Engineer: The target is a bacterial SH3b domain-containing protein, and the binder is an antibody Fv.

Target: MSRTIAASMLAICLAVPSLARAEADGPDSWAVTGVAGNDVLNIRAQPNATARIVGVIPPDGRDLANLGCTGIPSFAQWEQMSERARRAAGANRWCRIRYRDTEGWVRGKFLAEGS

Starting design: VH: EVQLQQSGAELVKPGASVKLSCTASGFTITSIAMHWVKQRPEQGLEWIGRIYPKDGFTKYDPKFQGKATITADTSSNTAYLQLSSLTSEDTAVYYCARLQVKYYWGQGTTLTVSS VL: DIVLTQSQKFMSTSVGDRVSVTCKASQNIYTMLAWYQQKPGQSPKALIYSATNRQSGVPDRFTGSGSGTDFTLTISNVQSEDLAEYFCQQSYDFPYTFGGGTKLEIK

Predicted complex (target, then binder):
């Protein structure tokens, strides 16, 4: 990464202890995860699996803007949750994202913290 | 500490153009959208539009199409709002904002359009 | 455009009370609603995002509830510094829109 001062500050933050922690509200952007190399991640018009597809994201897609998710636990609740509970909550929610010129909803299980 | 620092108050004549600036510190504007919002006492808060600085894509409220132009300079971590063909209706406080997790607002820039 | 209606323009309360500010959307916006506080002479400050999530640094006496079309910001144990105007804002569809505001006065 060839970022200037902001990248250096982010790198310092990433040097904090090895626990990779997703905040309850998630990162600034996501990357796609859990999508087979010959498949795509659908972007839906509404937060459900039967909603109209408005776009697609390749399996190695990144820079998905985090526009907010359904069902986010409060910060206090999230801090007291086990790692298993945090993963389950993250996987089951629907998140509004923007990928290039398309905005819509994807299932949280297909989102990981971007690089 | 996260901060959105806006340019100073402007007093301009009708028919002129003005360019307002908003410089971010504590985060990189390429990771999120930068929004502009107009506030007048009688009309409340009005969303003008946004830019994703990484790819330059913009979105505007139709009421501001042709009036407002939003740009960004990633090297200076700064977003801009240009307002053209100014009239007394453009007299307002203008805010830049990050309107996604985590949410931040600039201090506002007062624009006065007076003959 | 999605219209957000805050039916009470003014509310008066006392320190220690519990008050609720309401916001009604003209269509289903799911949980894509934020609450802002704006004190006189200051810029807006985010309190709640995604309808129910408190932003870091916001006192826990502020809670958001609701989904769909009906949303509530509740302030428990009101403090004198809560004198402000409160706005809802939807981010479900463009253009983003704001409620008209509710001015909270402390007796």

Where is the site?

Analyst: It spans target strands carrying Leu67, Arg96, Arg98, Glu103 and Trp105, plus nearby loops and helical residues. Numbering is sequential along each chain, not by an antibody scheme. All structures and outcomes here are computed, not measured.

Engineer: Heavy Ile32 rests against target Asp28. What does p.Ile32Val do?

Analyst: Predicted affinity decreases, and no reliable pose emerges. Valine is one carbon shorter and may not reach as well.

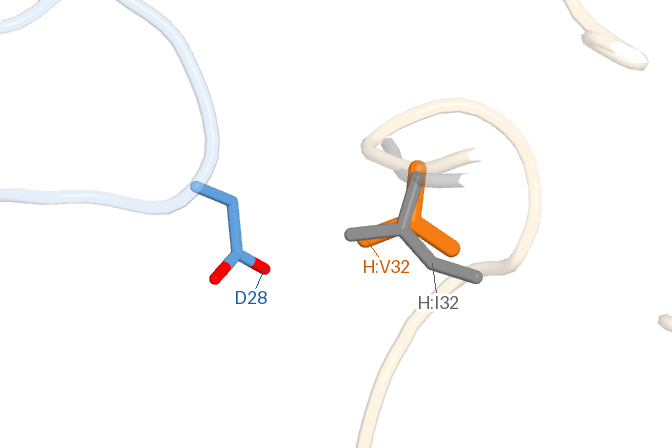
Heavy p.Ile32Val beside target Asp28, with the old side chain gray, the new one orange and target residues blue. Here and below, any dashes link polar atoms that lie close in one sampled model; some don't hold up in repeat predictions, and the text doesn't count them.

Engineer: Heavy Asp55 forms a salt bridge with target Arg98. And p.Asp55Glu?

Analyst: It is inferior by the score, with an uncertain pose. The charge is unchanged, so the bridge probably depends on side-chain length.

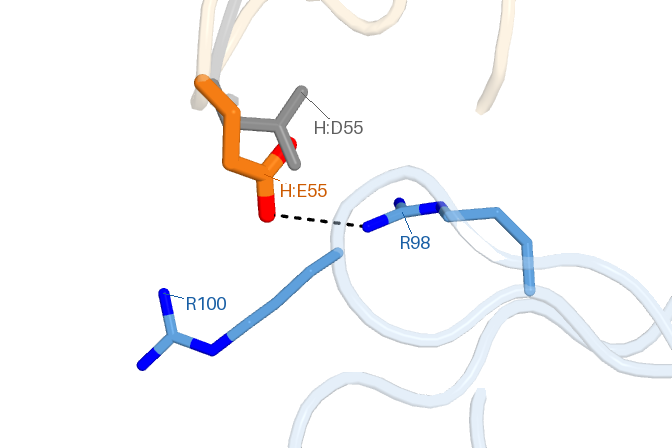
Heavy p.Asp55Glu with target Arg98 and Arg100.

Engineer: Consider heavy p.Tyr52Phe and p.Phe57Asn with light p.Tyr30Asp and p.Thr31Asp. On the target, Tyr52 meets Ala65 and Arg98, Phe57 meets Arg100 and Asp101, Tyr30 meets Pro47, and Thr31 grazes Cys69 and Thr70.

Analyst: Predicted affinity decreases sharply, and the model cannot place the binder reliably. Losing two aromatic rings may cost packing, but no substitution is isolated.

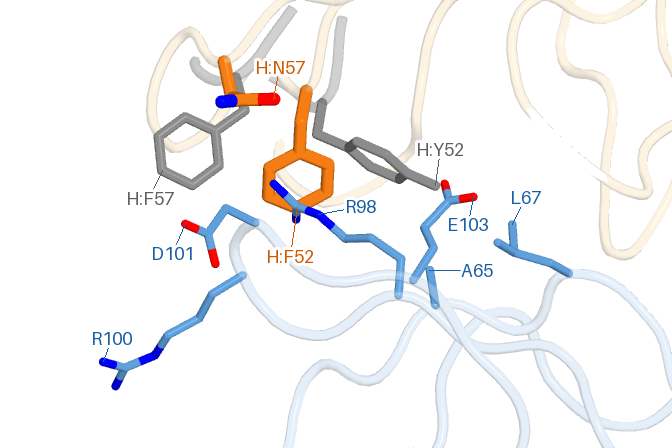
Heavy p.Tyr52Phe and p.Phe57Asn, laid onto the earlier pose, with target Ala65, Leu67, Arg98 and Arg100.

Engineer: What about heavy p.Thr30Trp, p.Arg50Lys, p.Lys54His and p.Val101Arg? Thr30 has no stable contact, Arg50 and Lys54 pair with target Glu103 and Asp63, and Val101 touches target Asp25.

Analyst: This variant is inferior by the score and lacks a dependable pose. Disturbing two salt bridges together is one possible cause.

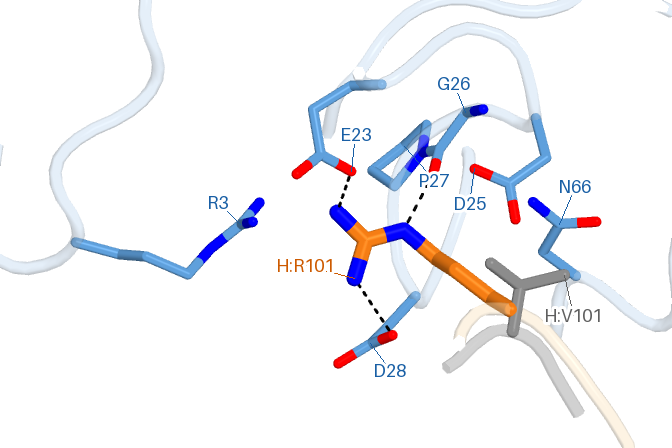
Heavy p.Val101Arg near target Glu23, Asp25, Asp28 and Asn66.

Engineer: Light Thr31 only grazes target Cys69 and Thr70. How does p.Thr31His fare?

Analyst: Predicted affinity is essentially unchanged. Histidine lies against target Thr70 and Trp105, apparently to little benefit, so the starting design remains the current lead.

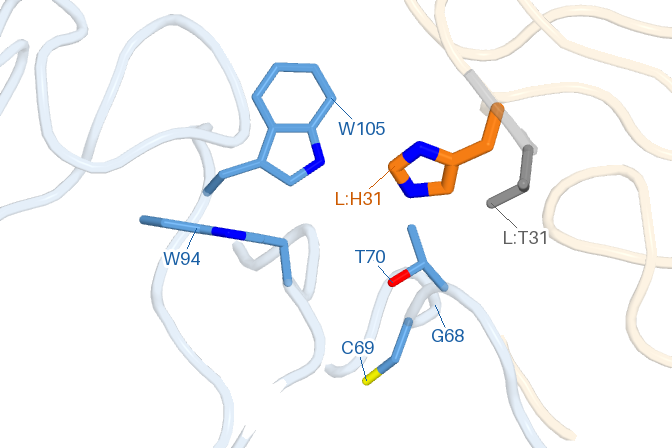
Light p.Thr31His with target Cys69, Thr70 and Trp105.

Engineer: Heavy Gln100 hydrogen-bonds to the backbone of target Asn66. What comes of p.Gln100Asn?

Analyst: Predicted affinity increases, making this the current lead. Asparagine bonds to target Leu67's backbone and packs against that residue. Light Asp93 gains a salt bridge to target Arg96, which light Met32 stops touching. The shorter amide likely lets the loop sit more snugly against the strand.

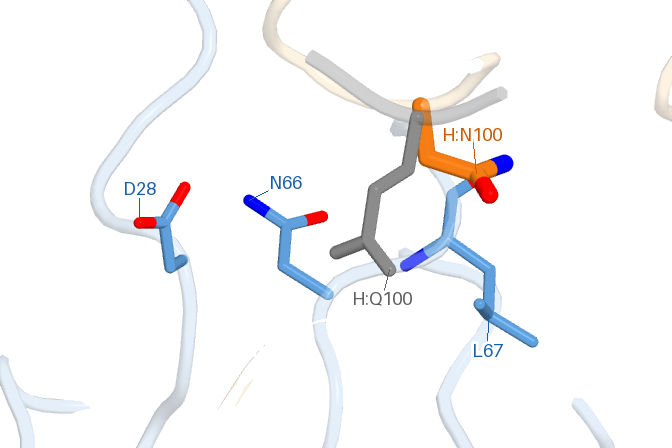
Heavy p.Gln100Asn with target Asp28, Asn66 and Leu67.

Engineer: Heavy Ser31 just brushes target Asp28. And p.Ser31Asn?

Analyst: It is far inferior by the score, with no trustworthy pose. So slight a contact does not explain that, though the larger side chain may not fit.

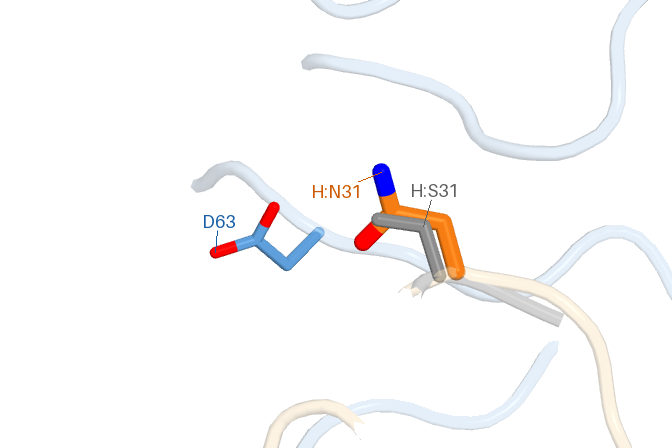
Heavy p.Ser31Asn, laid onto the earlier pose, with target Asp63.

Engineer: Take heavy p.Ser31Gly, p.Arg50His and p.Phe57Pro with light p.Tyr49Trp. The old residues respectively brush target Asp28, pair with Glu103, meet Arg100 and Asp101, and rest on Asp25.

Analyst: By the score it is about level, and the current lead stays. The pose differs: heavy His50 touches target Asp101, Pro57 skims target Arg98, and Gly31 has no steady partner. Light Trp49 grazes target Ile53 and Val56. The new arrangement may offset the lost contacts, so it says little about their value in the old one.

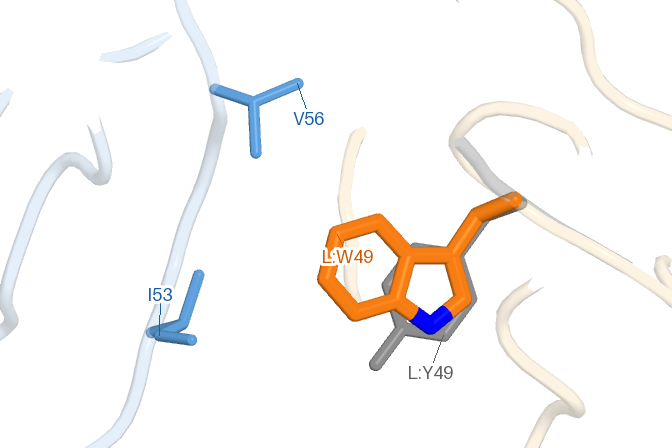
Light p.Tyr49Trp near target Ile53 and Val56, with the old binder laid onto the new pose.

Engineer: Now heavy p.Tyr52Pro with light p.Tyr30Met, p.Ser50Arg and p.Phe94Tyr. On the target, Tyr52 contacts Ala65 and Arg98, Tyr30 contacts Pro47 and Thr70, Ser50 skims Cys69 and Ile72, and Phe94 contacts Leu67 and Glu103.

Analyst: A large decrease in predicted affinity follows, and the pose is unresolved. Proline could distort its loop and arginine could crowd the interface, but their effects cannot be separated.

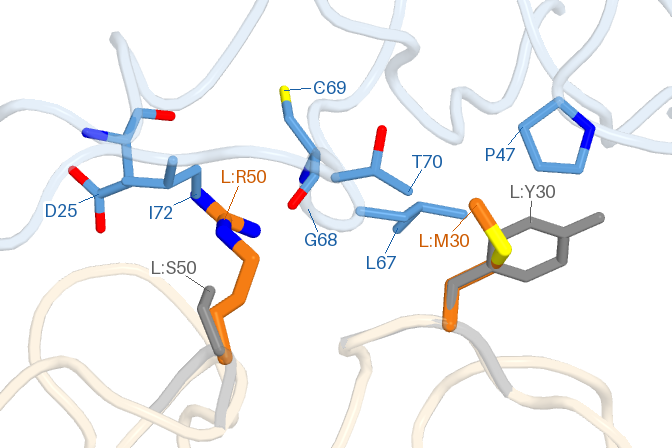
Light p.Ser50Arg and p.Tyr30Met, laid onto the earlier pose, with target Pro47, Cys69, Thr70 and Ile72.

Engineer: What about heavy p.Tyr52Phe alone, at the ring touching target Ala65 and Arg98?

Analyst: It is superior by the score and becomes the current lead. Phenylalanine keeps both contacts and adds target Leu67, while heavy Val101 regains target Asp25. Dropping the hydroxyl probably suits this nonpolar patch. The earlier combination containing it may have suffered from its other substitutions.

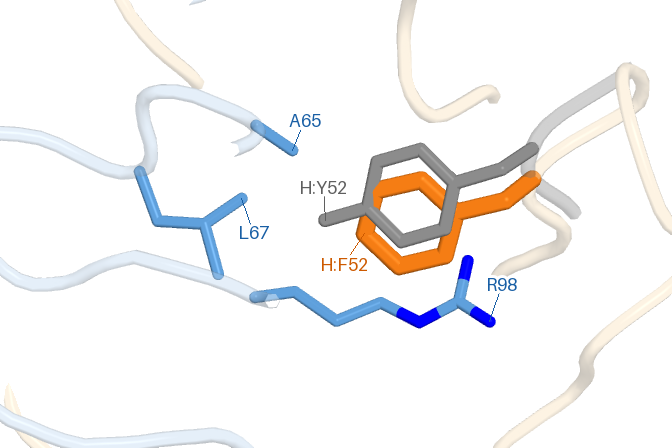
Heavy p.Tyr52Phe with target Ala65, Leu67 and Arg98.

Engineer: Suppose heavy p.Phe57Asn and p.Tyr103Lys join light p.Thr52Ser and p.Phe94Tyr. Phe57 now lies on target Arg98, Tyr103 has no stable contact, Thr52 meets target Ser74, and Phe94 meets target Glu103.

Analyst: Predicted affinity decreases steeply, and the pose shifts. Heavy Asn57 hardly reaches target Arg98, light Tyr94 lands on target Arg100, and neither heavy Lys103 nor light Ser52 has a steady partner. Lost packing may contribute, though no single cause stands out.

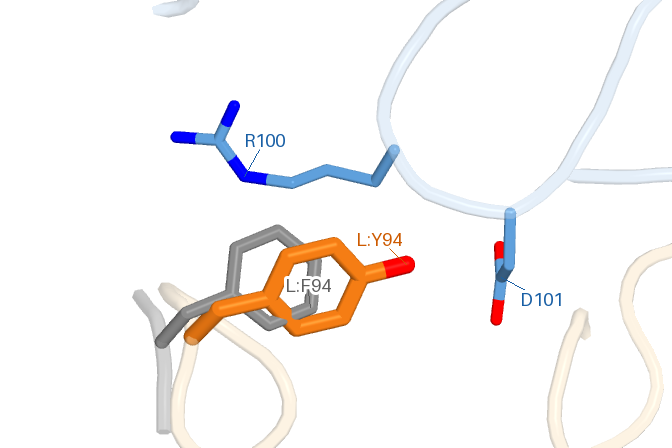
Light p.Phe94Tyr near target Arg100 and Asp101, with the old binder laid onto the new pose.

Engineer: How about light p.Thr31Asp, p.Thr52Asn, p.Tyr92Phe and p.Phe94Trp? Thr31 grazes target Cys69 through Gly71, Thr52 meets target Ser74, and Phe94 meets target Glu103. Tyr92 packs against target Pro47 and Trp105, its backbone bonding to target Arg96.

Analyst: Predicted affinity increases, and all four enter the current lead. Light Asp31 touches target Thr70 and hydrogen-bonds to target Gly71's backbone. Phe92 preserves the tyrosine's contacts, while Asn52 and Trp94 make only glancing ones. Heavy Lys54 packs against target Asp63, though light Asp93 nears the like-charged target Glu103. The new hydrogen bond may help, but credit belongs to the set.

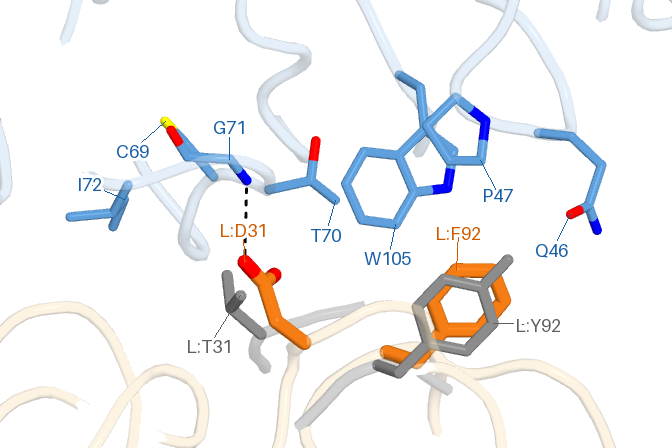
Light p.Tyr92Phe and p.Thr31Asp with target Pro47, Thr70, Gly71 and Trp105.

Engineer: Consider heavy p.Ile32Met, p.Ala33Thr and p.Phe57Leu with light p.Asn53His. Ile32 touches target Asp28, Ala33 has no steady partner, and Phe57 covers target Arg98 and Asp101. Asn53 meets target Ser74 and bonds to target Phe75's backbone.

Analyst: The variant is inferior by the score. Light His53 packs and bonds along target Ile72 to Ser74, and light Trp94 engages target Leu67 and Glu103. However, heavy Met32 and Thr33 only skim target Asp28 and Leu67, Leu57 keeps just target Arg98, and Val101 loses target Asp25. The heavy-chain losses may outweigh the light-chain gains.

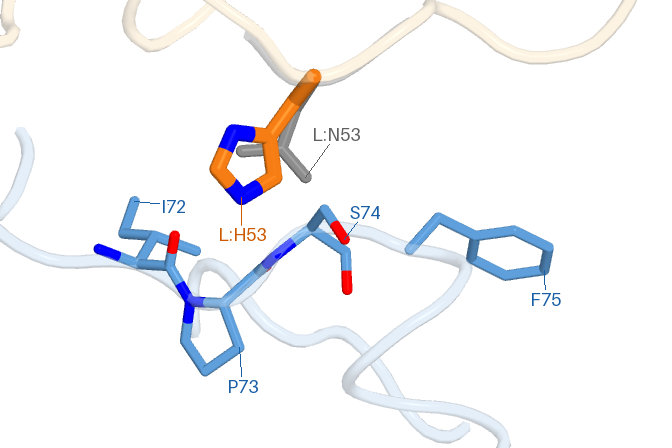
Light p.Asn53His with target Ile72, Pro73, Ser74 and Phe75.

Engineer: And heavy p.Lys54Asn and p.Asp55Trp with light p.Tyr30Ile and p.Gln55Asp? Lys54 and Asp55 pair with target Asp63 and Arg98, Tyr30 contacts target Pro47 and Thr70, and Gln55 has no stable contact.

Analyst: By the score it is far inferior. Heavy Asn54 barely reaches target Asp63, Trp55 lies on target Arg100, and Arg50 nears the like-charged target Arg98. Light Ile30 keeps only target Thr70, and light Asp55 grazes target Arg21. Losing both salt bridges is a plausible cause, though not isolated.

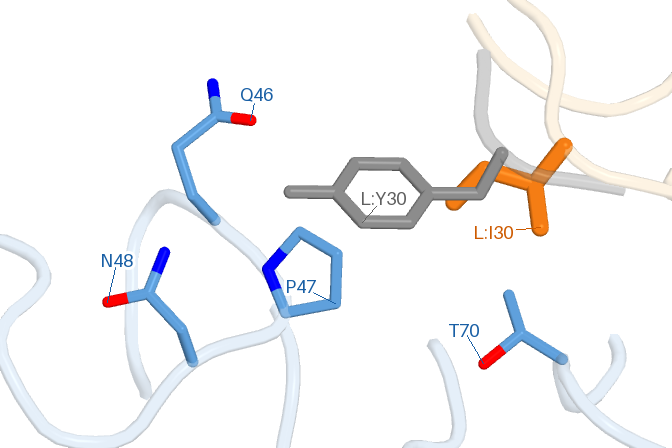
Light p.Tyr30Ile with target Gln46, Pro47, Asn48 and Thr70.

Engineer: Light Phe92 packs against target Pro47 and Trp105, with a backbone bond to target Arg96. What does p.Phe92Pro do?

Analyst: Predicted affinity holds about steady, and the current lead stays. The packing goes but the backbone bond survives. Light Tyr30 now meets target Trp105, perhaps compensating.

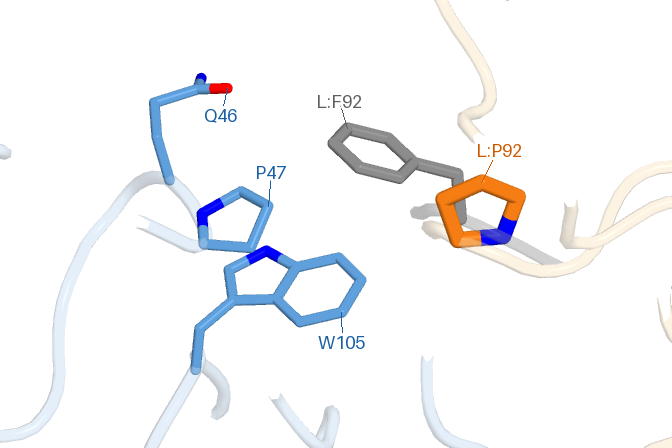
Light p.Phe92Pro with target Gln46, Pro47 and Trp105.

Engineer: And light p.Phe92Ser, replacing that same ring?

Analyst: It too is comparable by the score and is not kept. The backbone bond persists and light Tyr30 again reaches target Trp105. Light Asp31 bonds to target Thr70, which light Tyr30 and Met32 stop touching. This position seems to work mainly through its backbone.

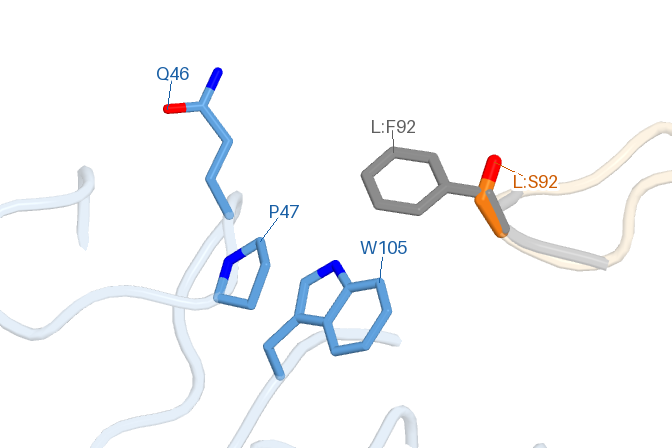
Light p.Phe92Ser with target Gln46, Pro47 and Trp105.

Engineer: Which design is best overall?

Analyst: The one carrying heavy p.Tyr52Phe and p.Gln100Asn with light p.Thr31Asp, p.Thr52Asn, p.Tyr92Phe and p.Phe94Trp. It is far superior to the start by the score, with a confidently predicted interface.

Final design: VH: EVQLQQSGAELVKPGASVKLSCTASGFTITSIAMHWVKQRPEQGLEWIGRIFPKDGFTKYDPKFQGKATITADTSSNTAYLQLSSLTSEDTAVYYCARLNVKYYWGQGTTLTVSS VL: DIVLTQSQKFMSTSVGDRVSVTCKASQNIYDMLAWYQQKPGQSPKALIYSANNRQSGVPDRFTGSGSGTDFTLTISNVQSEDLAEYFCQQSFDWPYTFGGGTKLEIK

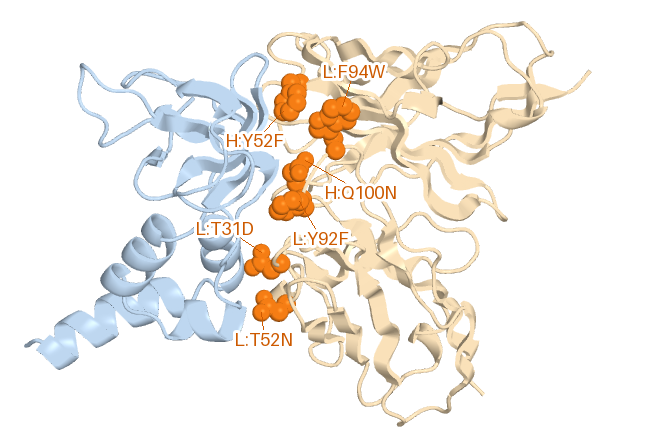
The whole final complex, target pale blue and binder pale orange, with side chains that differ from the start as orange spheres.

Engineer: So what does this target want?

Analyst: The predictions most clearly favor a short amide at heavy 100 and a nonpolar ring at heavy 52, both against target Leu67. They also favor keeping heavy Ile32 against target Asp28, and the charge pairs: heavy Arg50, Lys54, Asp55 and Arg98 with target Glu103, Asp63, Arg98 and Asp28 respectively, and light Asp93 with target Arg96. Of those pairs, only heavy Asp55 is tested alone.

Light Tyr30, Asp31, Met32 and Asn53 line the target's Thr70 to Phe75 stretch, though their individual value is unproven. Light 92 tolerates varied side chains while its backbone bond holds. The predictions argue against valine at heavy 32, glutamate at heavy 55, asparagine at heavy 31, and combinations that remove several salt bridges or aromatic contacts at once.